The target is an OmpR/PhoB-type domain-containing protein from Hyphomicrobiales.

Target sequence: MTLRDDLIAKLEAENDELRARCRALEEVLGFTFEAPPQFGFTRNETVIFGLLLKQKLVMRTSMMDALYLHKQDEAQIKIVDVWVCKMRRKLRPYGIAIQTQWGQGYFLPPASKAIAQGLLDDARAA

Starting minibinder: DEIERLVREMLERRAERRDIFREAQEVDLDDEDGVERIADRADRVFDEYRDLYGRYEAARAAAQ

A model of the two together, with the target as the first chain:
Amino acid sequence: MTLRDDLIAKLEAENDELRARCRALEEVLGFTFEAPPQFGFTRNETVIFGLLLKQKLVMRTSMMDALYLHKQDEAQIKIVDVWVCKMRRKLRPYGIAIQTQWGQGYFLPPASKAIAQGLLDDARAA
Amino acid sequence: DEIERLVREMLERRAERRDIFREAQEVDLDDEDGVERIADRADRVFDEYRDLYGRYEAARAAAQ
């Protein structure tokens, strides 16, 4: 067995596991979600925002799973906090607040969801 | 050979992803410039990995 074959097998096993988890999340979110374009969200920020719109509370591990960060321990999931921090700055002008649920994850309060949904409805009508 | 090259590039991006995660552990979330730099770097690496994965899947399908 060659070193190349070992590396390919390792990658394929990890990708299969990640793909299965991501497929389940994509079915929940819908494949074609687009954030309001004025937010200027990246693909990763768009995925996180879609979760926040559909769920009452989004666990940090759920955000990691949706972004293909599977198999990282909690010490390594701080990149989610970094992305949320960046998203908060982008959302500030629109009065949309991402709230922290200490020790668990993040959520959009109902008022923030209403504002975001209104902007999505306006983008669709344009 | 193309499959082998794509796997190698994907593994390189996974290594860079681990480095980004280590740096993220040290970032001060009140340092807006530091957050921006790490977030931008992470977005690039994740997008490159996804692109490489898509090309890898297509190459595997073509080889069947």
């Amino acid at each position: 067995m060659t070193l190349r074959d070992d590396l390919i097998a390792k990658l394929e096993a990890e990708n299969d596991e990640l793909r299965a988890r991501c497929r389940a999340l994509e079915e929940v979110l819908g494949f074609t979600f687009e954030a309001p374009p004025q937010f200027g969200f990246t693909r990763n920020e768009t995925v996180i925002f879609g979760l926040l719109l559909k769920q009452k509370l989004v666990m940090r591990t759920s955000m990691m799973d949706a972004l293909y960060l599977h198999k990282q321990d909690e010490a390594q999931i701080k990149i989610v906090d970094v992305w949320v921090c960046k998203m908060r700055r982008k959302l500030r002008p629109y009065g949309i607040a991402i709230q922290t649920q200490w020790g668990q994850g993040y959520f959009l309060p109902p008022a923030s969801k209403a504002i975001a949904q209104g902007l999505l409805d306006d983008a669709r009508a344009a | 050979d193309e499959i082998e090259r794509l796997v190698r590039e994907m593994l390189e991006r996974r290594a860079e992803r681990r480095d980004i995660f280590r740096e993220a552990q040290e970032v001060d979330l009140d340092d807006e410039d530091g957050v921006e730099r790490i977030a931008d770097r992470a977005d690039r690496v994740f997008d490159e990995y996804r692109d490489l994965y898509g090309r890898y899947e297509a190459a595997r399908a073509a080889a069947q």

Every structure here, and every gain, loss or tie in binding, is computed rather than measured.

## Trial 1: F21M, V27R and D43N

In the starting binder, our first reference, Phe21 rests against target Leu69, Gln76 and Ile79, and Val27's backbone hydrogen-bonds to target Lys78. Binder Asp43 hydrogen-bonds to target Thr42, Asn44 and Trp83 and pairs with Lys86. True or false: the F21M/V27R/D43N variant would outperform the reference.

Prediction: False, it would fall far short.

No reliable binding pose emerges. Disturbing Asp43's polar network is a plausible cause, though any of these replacements could contribute.

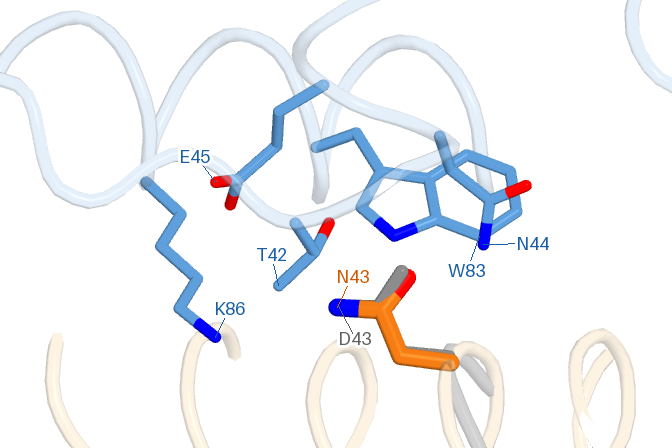
D43N overlaid on the earlier pose near target Thr42, Asn44, Trp83 and Lys86, with the old side chain gray, the new one orange and target residues blue. Each close-up shows one of several predicted models, with close polar atoms joined by dashes; the description keeps to bonds found in a majority of the models.

## Trial 2: F21W and V35S

Binder Phe21 lies on target Leu69, Gln76 and Ile79, while Val35, in the second helix, touches target Cys85. Which binds more tightly, the F21W/V35S variant or the reference?

Prediction: Neither; they look equivalent.

The tryptophan meets target Ala75 and Ile79, and the serine still touches Cys85. Enough packing seems to survive, but neither replacement is kept.

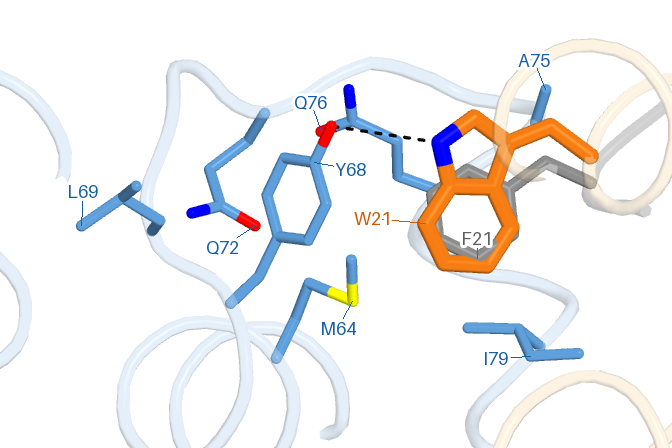
F21W with target Leu69, Ala75, Gln76 and Ile79.

## Trial 3: F21H, D40N and R50M

Besides Phe21, this trial alters binder Asp40, which pairs with target Lys86, and Arg50, which lies against target Arg43 and hydrogen-bonds to Asn44. Is F21H/D40N/R50M affinity-enhancing, affinity-reducing or affinity-neutral?

Prediction: Affinity-reducing.

The binder's placement becomes uncertain. Removing charged partners from the second helix may matter, but their effects are entangled with the histidine's.

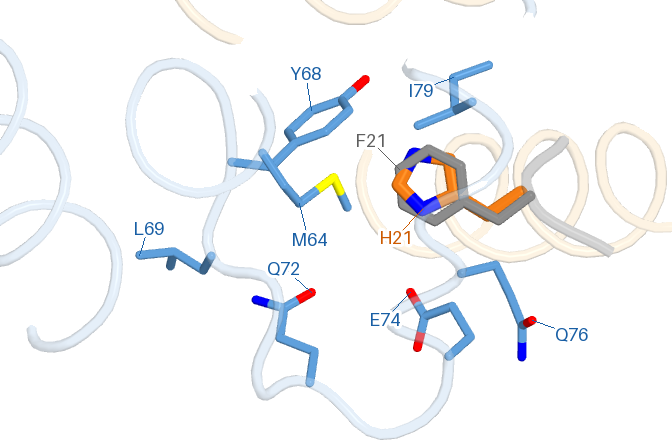
F21H with target Tyr68, Leu69, Gln76 and Ile79.

## Trial 4: L11M and A39V

Binder Leu11, in the first helix, touches target Leu7, and Ala39, in the second, touches target Lys86. Would L11M/A39V count as affinity-maturing?

Prediction: No, affinity stays flat.

The methionine shifts to the target's Leu11, and the valine reaches target Val82 and Trp83 as well as Lys86. Binder Asp43 loses its hydrogen bond to Trp83, however, so gains and losses may cancel.

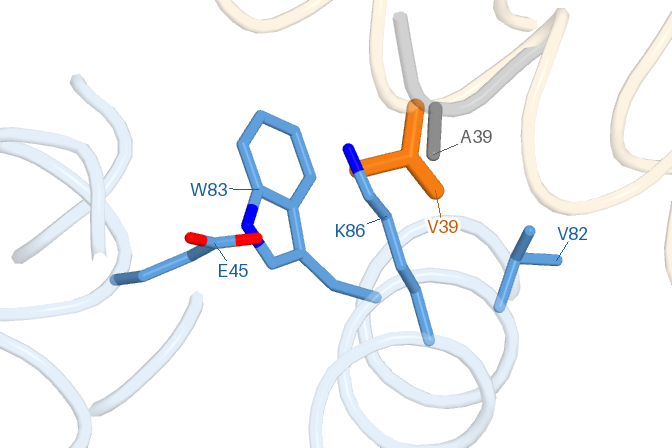
A39V with target Val82, Trp83 and Lys86.

## Trial 5: F21I and Y56F

Binder Phe21 spans target Leu69, Gln76 and Ile79, while Tyr56 leans on target Glu12 and hydrogen-bonds to it. True or false: the F21I/Y56F variant would outperform the reference.

Prediction: False, it would underperform.

The isoleucine retains only Gln76. Phenylalanine still touches Glu12 but lacks the hydroxyl for a hydrogen bond. Either loss could explain the decline.

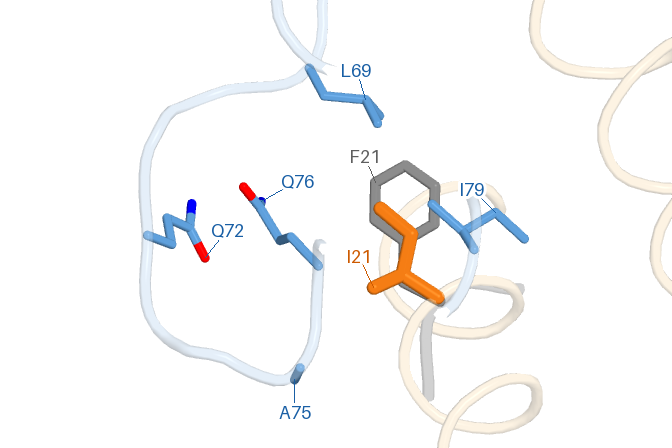
F21I with target Leu69, Gln76 and Ile79.

## Trial 6: R50M

Binder Arg50 hydrogen-bonds to target Asn44 but also lies against Arg43, another positive charge. Which binds more tightly, the R50M variant or the reference?

Prediction: The reference does.

The variant has no dependable pose. Methionine removes the like-charge pairing but cannot donate a side-chain hydrogen bond, which suggests that the polar contact matters more than the repulsion.

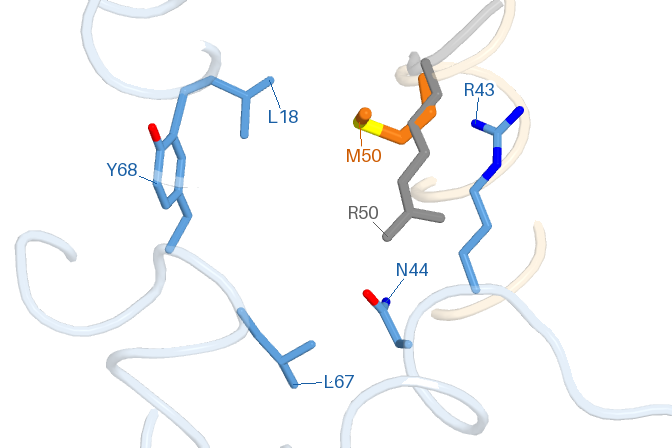
R50M with target Arg43, Asn44 and Leu67.

## Trial 7: D43E and D47N

Binder Asp43 engages target Thr42, Asn44, Trp83 and Lys86, while Asp47, a helical turn along, only grazes target Arg43. Is D43E/D47N affinity-enhancing, affinity-reducing or affinity-neutral?

Prediction: Strongly affinity-reducing.

No convincing complex forms in the model. Glutamate preserves the charge, but its extra length may misalign the hydrogen bonds or crowd target Glu45. D47N could share the blame.

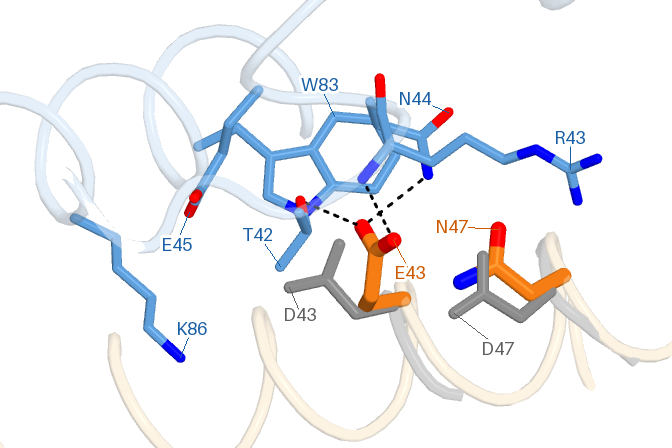
D43E and D47N with target Thr42, Arg43, Asn44, Glu45 and Trp83.

## Trial 8: R14E and F21Q

On the binder's first helix, Arg14 forms a salt bridge with target Glu14, and Phe21 covers target Leu69, Gln76 and Ile79. Would R14E/F21Q count as affinity-maturing?

Prediction: Yes, it matures affinity, and this variant becomes the reference.

The new glutamate has no stable partner, and the glutamine only brushes target Tyr68, Glu74 and Ile77, so their own contacts don't explain the gain. A shifted fit might: binder Ile20, Ala24 and Tyr53 now meet target Ile79, Lys78 and Leu69, respectively, although binder Asp43 loses its salt bridge and Tyr56 its hydrogen bond.

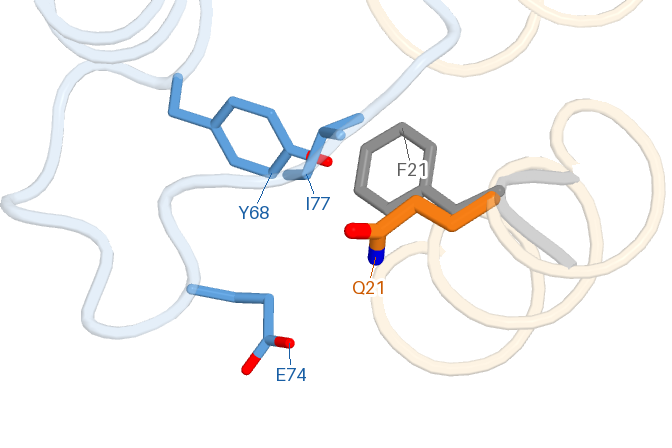
F21Q near target Tyr68, Glu74 and Ile77, with the old binder overlaid on the new pose.

## Trial 9: R50F

Binder Arg50 now touches target Arg43 and Leu69 and hydrogen-bonds to Asn44 and the backbone of Leu67. True or false: the R50F variant would outperform the reference.

Prediction: False, it would underperform by a wide margin.

The ring rests against target Arg43 but supplies no hydrogen bonds, and binder Ile20, Ala24 and Ala42 lose packing around target Lys78 and Ile79. Polar anchoring here may help seat both helices.

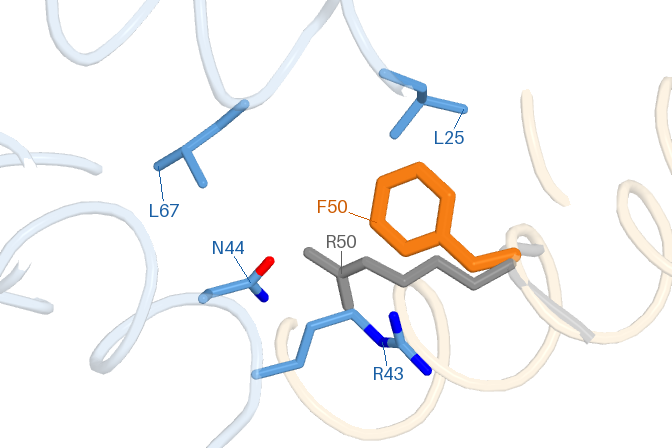
R50F near target Arg43, Asn44 and Leu67, with the old binder overlaid on the new pose.

## Trial 10: D30G

Asp30 sits in the loop between the binder's helices and makes no lasting target contact. Which binds more tightly, the D30G variant or the reference?

Prediction: Neither; they come out about level.

Glycine also stays clear of the target, which probably explains the tie. Binder Ala39 loses contact with target Lys86 at little apparent cost. The reference keeps Asp30.

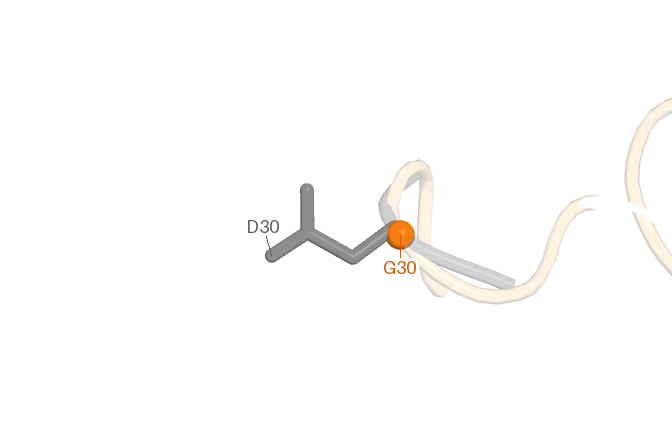
D30G, with the old binder overlaid on the new pose and no target residue close enough to draw.

## Trial 11: E36D

Glu36, early in the binder's second helix, forms a salt bridge with target Arg89. Is E36D affinity-enhancing, affinity-reducing or affinity-neutral?

Prediction: Affinity-enhancing, so Asp36 joins the reference.

The same bridge persists, and contacts alone don't explain the improvement. Aspartate is shorter and may give up less freedom of movement when it pairs with the arginine.

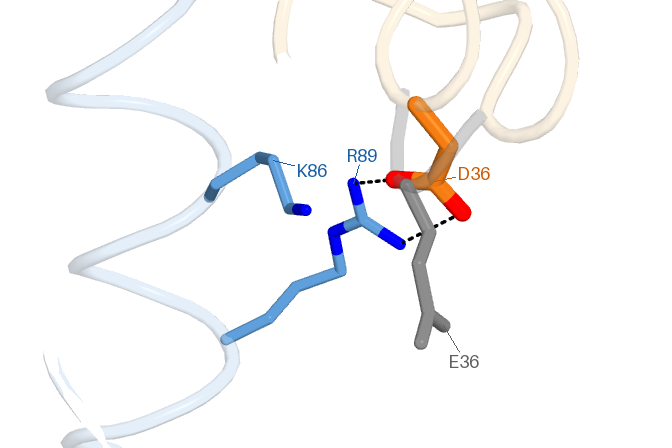
E36D with target Lys86 and Arg89.

## Trial 12: V27L and R50Q

In the binder's loop, Val27 skims target Lys78 and Val82. Binder Arg50 still bonds to target Asn44 and the Leu67 backbone. Would V27L/R50Q count as affinity-maturing?

Prediction: No, it sharply erodes affinity.

The pose is too uncertain to read. Glutamine can donate hydrogen bonds but may be too short here, and this trial cannot separate its effect from the leucine's.

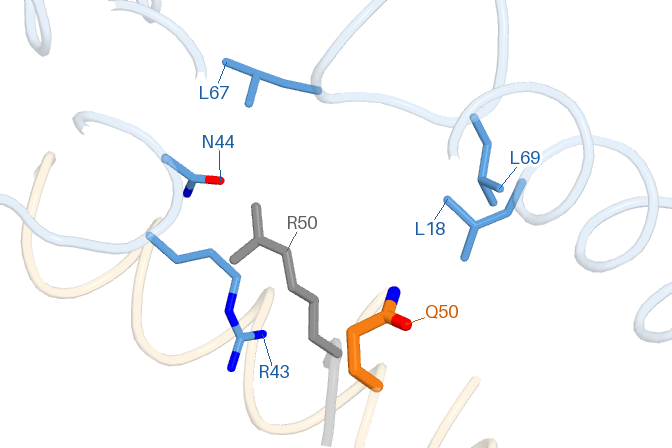
R50Q with target Arg43, Asn44, Leu67 and Leu69.

## Trial 13: A24Q and F46Y

Binder Ala24 fits against target Lys78 and Ile79, while Phe46 nestles among target Leu67, Tyr68 and Trp83. True or false: the A24Q/F46Y variant would outperform the reference.

Prediction: False, it would do far worse.

The binder finds no clear placement. Both replacements add bulk and polarity where nonpolar side chains pack, so either might crowd the interface or bury an unpaired polar group.

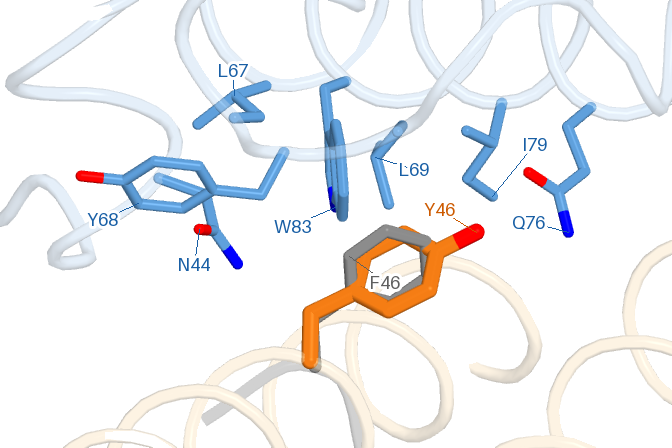
F46Y with target Leu67, Tyr68, Ile79 and Trp83.

## Trial 14: R50Q

This time binder Arg50, with its hydrogen bonds to target Asn44 and the Leu67 backbone, is replaced alone. Which binds more tightly, the R50Q variant or the reference?

Prediction: The reference does, by a long way.

Glutamine makes only glancing contact with target Leu18 and Arg43, and binder Leu11, Ile20 and Ala24 lose packing. R50Q alone therefore suffices for a large drop, probably because it misses the hydrogen bonds in this setting.

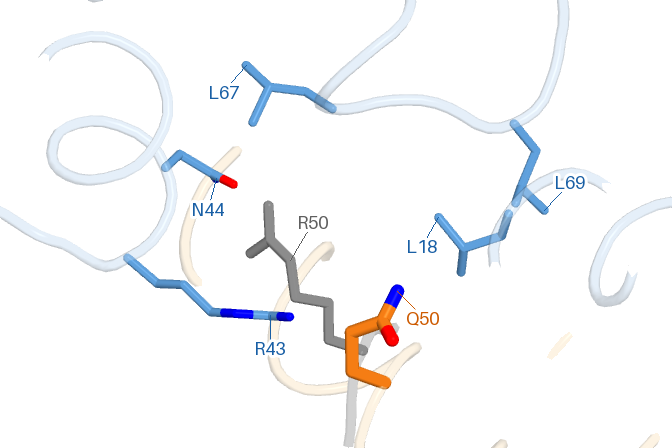
R50Q with target Leu18, Arg43, Asn44 and Leu67.

## Trial 15: R17I, R41D and R55E

On the binder's first helix, Arg17 lies against target Tyr68 and hydrogen-bonds to His70. On its second, Arg41 and Arg55 have no consistent target partners. Is R17I/R41D/R55E affinity-enhancing, affinity-reducing or affinity-neutral?

Prediction: Affinity-enhancing, and all three replacements carry forward.

Isoleucine keeps the Tyr68 contact. Binder Gln21 now hydrogen-bonds to target Gln72, and binder Gln25 to the target's Ala75 backbone, while some packing elsewhere disappears. A nonpolar neighbor may suit Tyr68, and added negative charge may complement the target's basic residues, but no replacement can be credited individually.

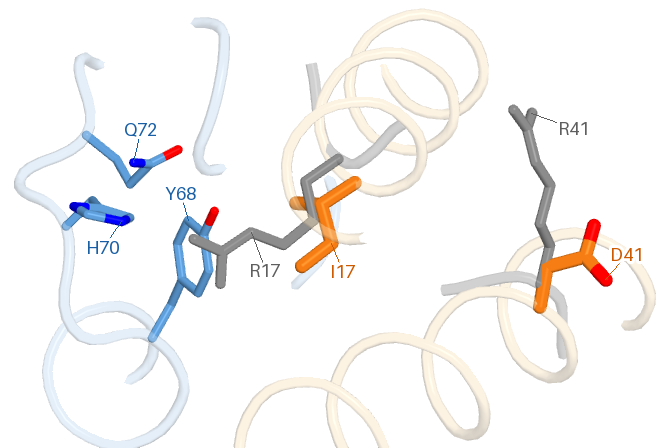
R17I and R41D with target Tyr68, His70 and Gln72.

## Trial 16: R50Q and E57I

Binder Arg50 retains its bonds to target Asn44 and the Leu67 backbone. Binder Glu57 hydrogen-bonds to target Asn15 and pairs with Arg19. Would R50Q/E57I count as affinity-maturing?

Prediction: No, affinity stays about flat, and the reference stands.

Here glutamine does hydrogen-bond to target Asn44 and the Leu67 backbone, as well as Arg43. Binder Asp47 gains a salt bridge to Arg43, while the isoleucine scarcely reaches Asn15. Glutamine thus seems tolerable when the bonds survive, though whether the updated reference or E57I allows this is unresolved.

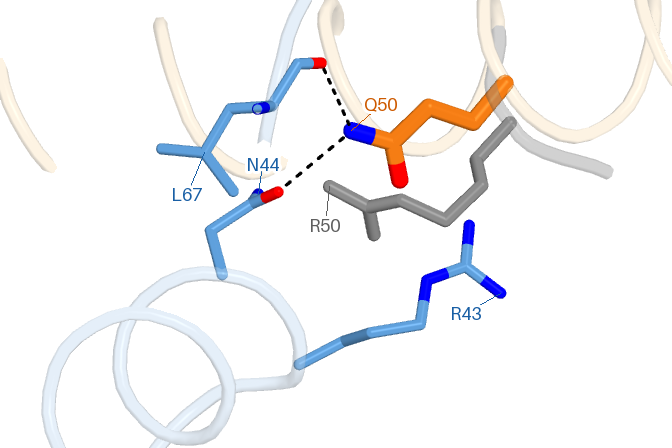
R50Q with target Arg43, Asn44 and Leu67.

## What this target wants

The best design comes from trial 15. It carries R14E, R17I, F21Q, E36D, R41D and R55E and is predicted to bind far better than the start, with a confidently modelled interface.

Final sequence: DEIERLVREMLEREAEIRDIQREAQEVDLDDEDGVDRIADDADRVFDEYRDLYGEYEAARAAAQ

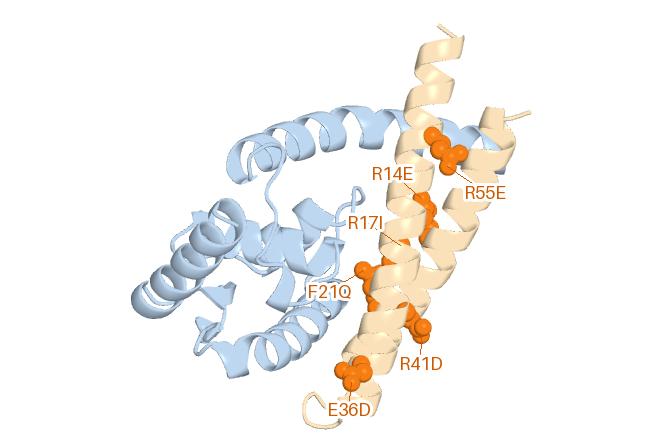
The final complex, with the target pale blue, the binder pale orange and side chains that differ from the start as orange spheres.

The predictions favor a second helix that combines polar anchors with nonpolar packing. The clearest requirement is at binder position 50: a hydrogen-bond donor that reaches target Asn44 and the Leu67 backbone. Arginine is the most dependable choice tried, glutamine works in only one setting, and methionine and phenylalanine fare poorly.

They also favor keeping binder Asp43 beside target Thr42, Asn44 and Trp83, Phe46 against target Leu67, Tyr68 and Trp83, and a small Ala24 against target Lys78 and Ile79. Enlarging these residues or neutralizing Asp43 looks risky, although that evidence comes from combined replacements.

Around this core, the favored binder offers acidic Asp36 and Asp40 to target Arg89 and Lys86, with aspartate preferred over glutamate at position 36. Its first helix presents nonpolar Ile17 to target Tyr68 and polar Gln21 to target Gln72 and Gln76, choices the predictions support only alongside their companion replacements.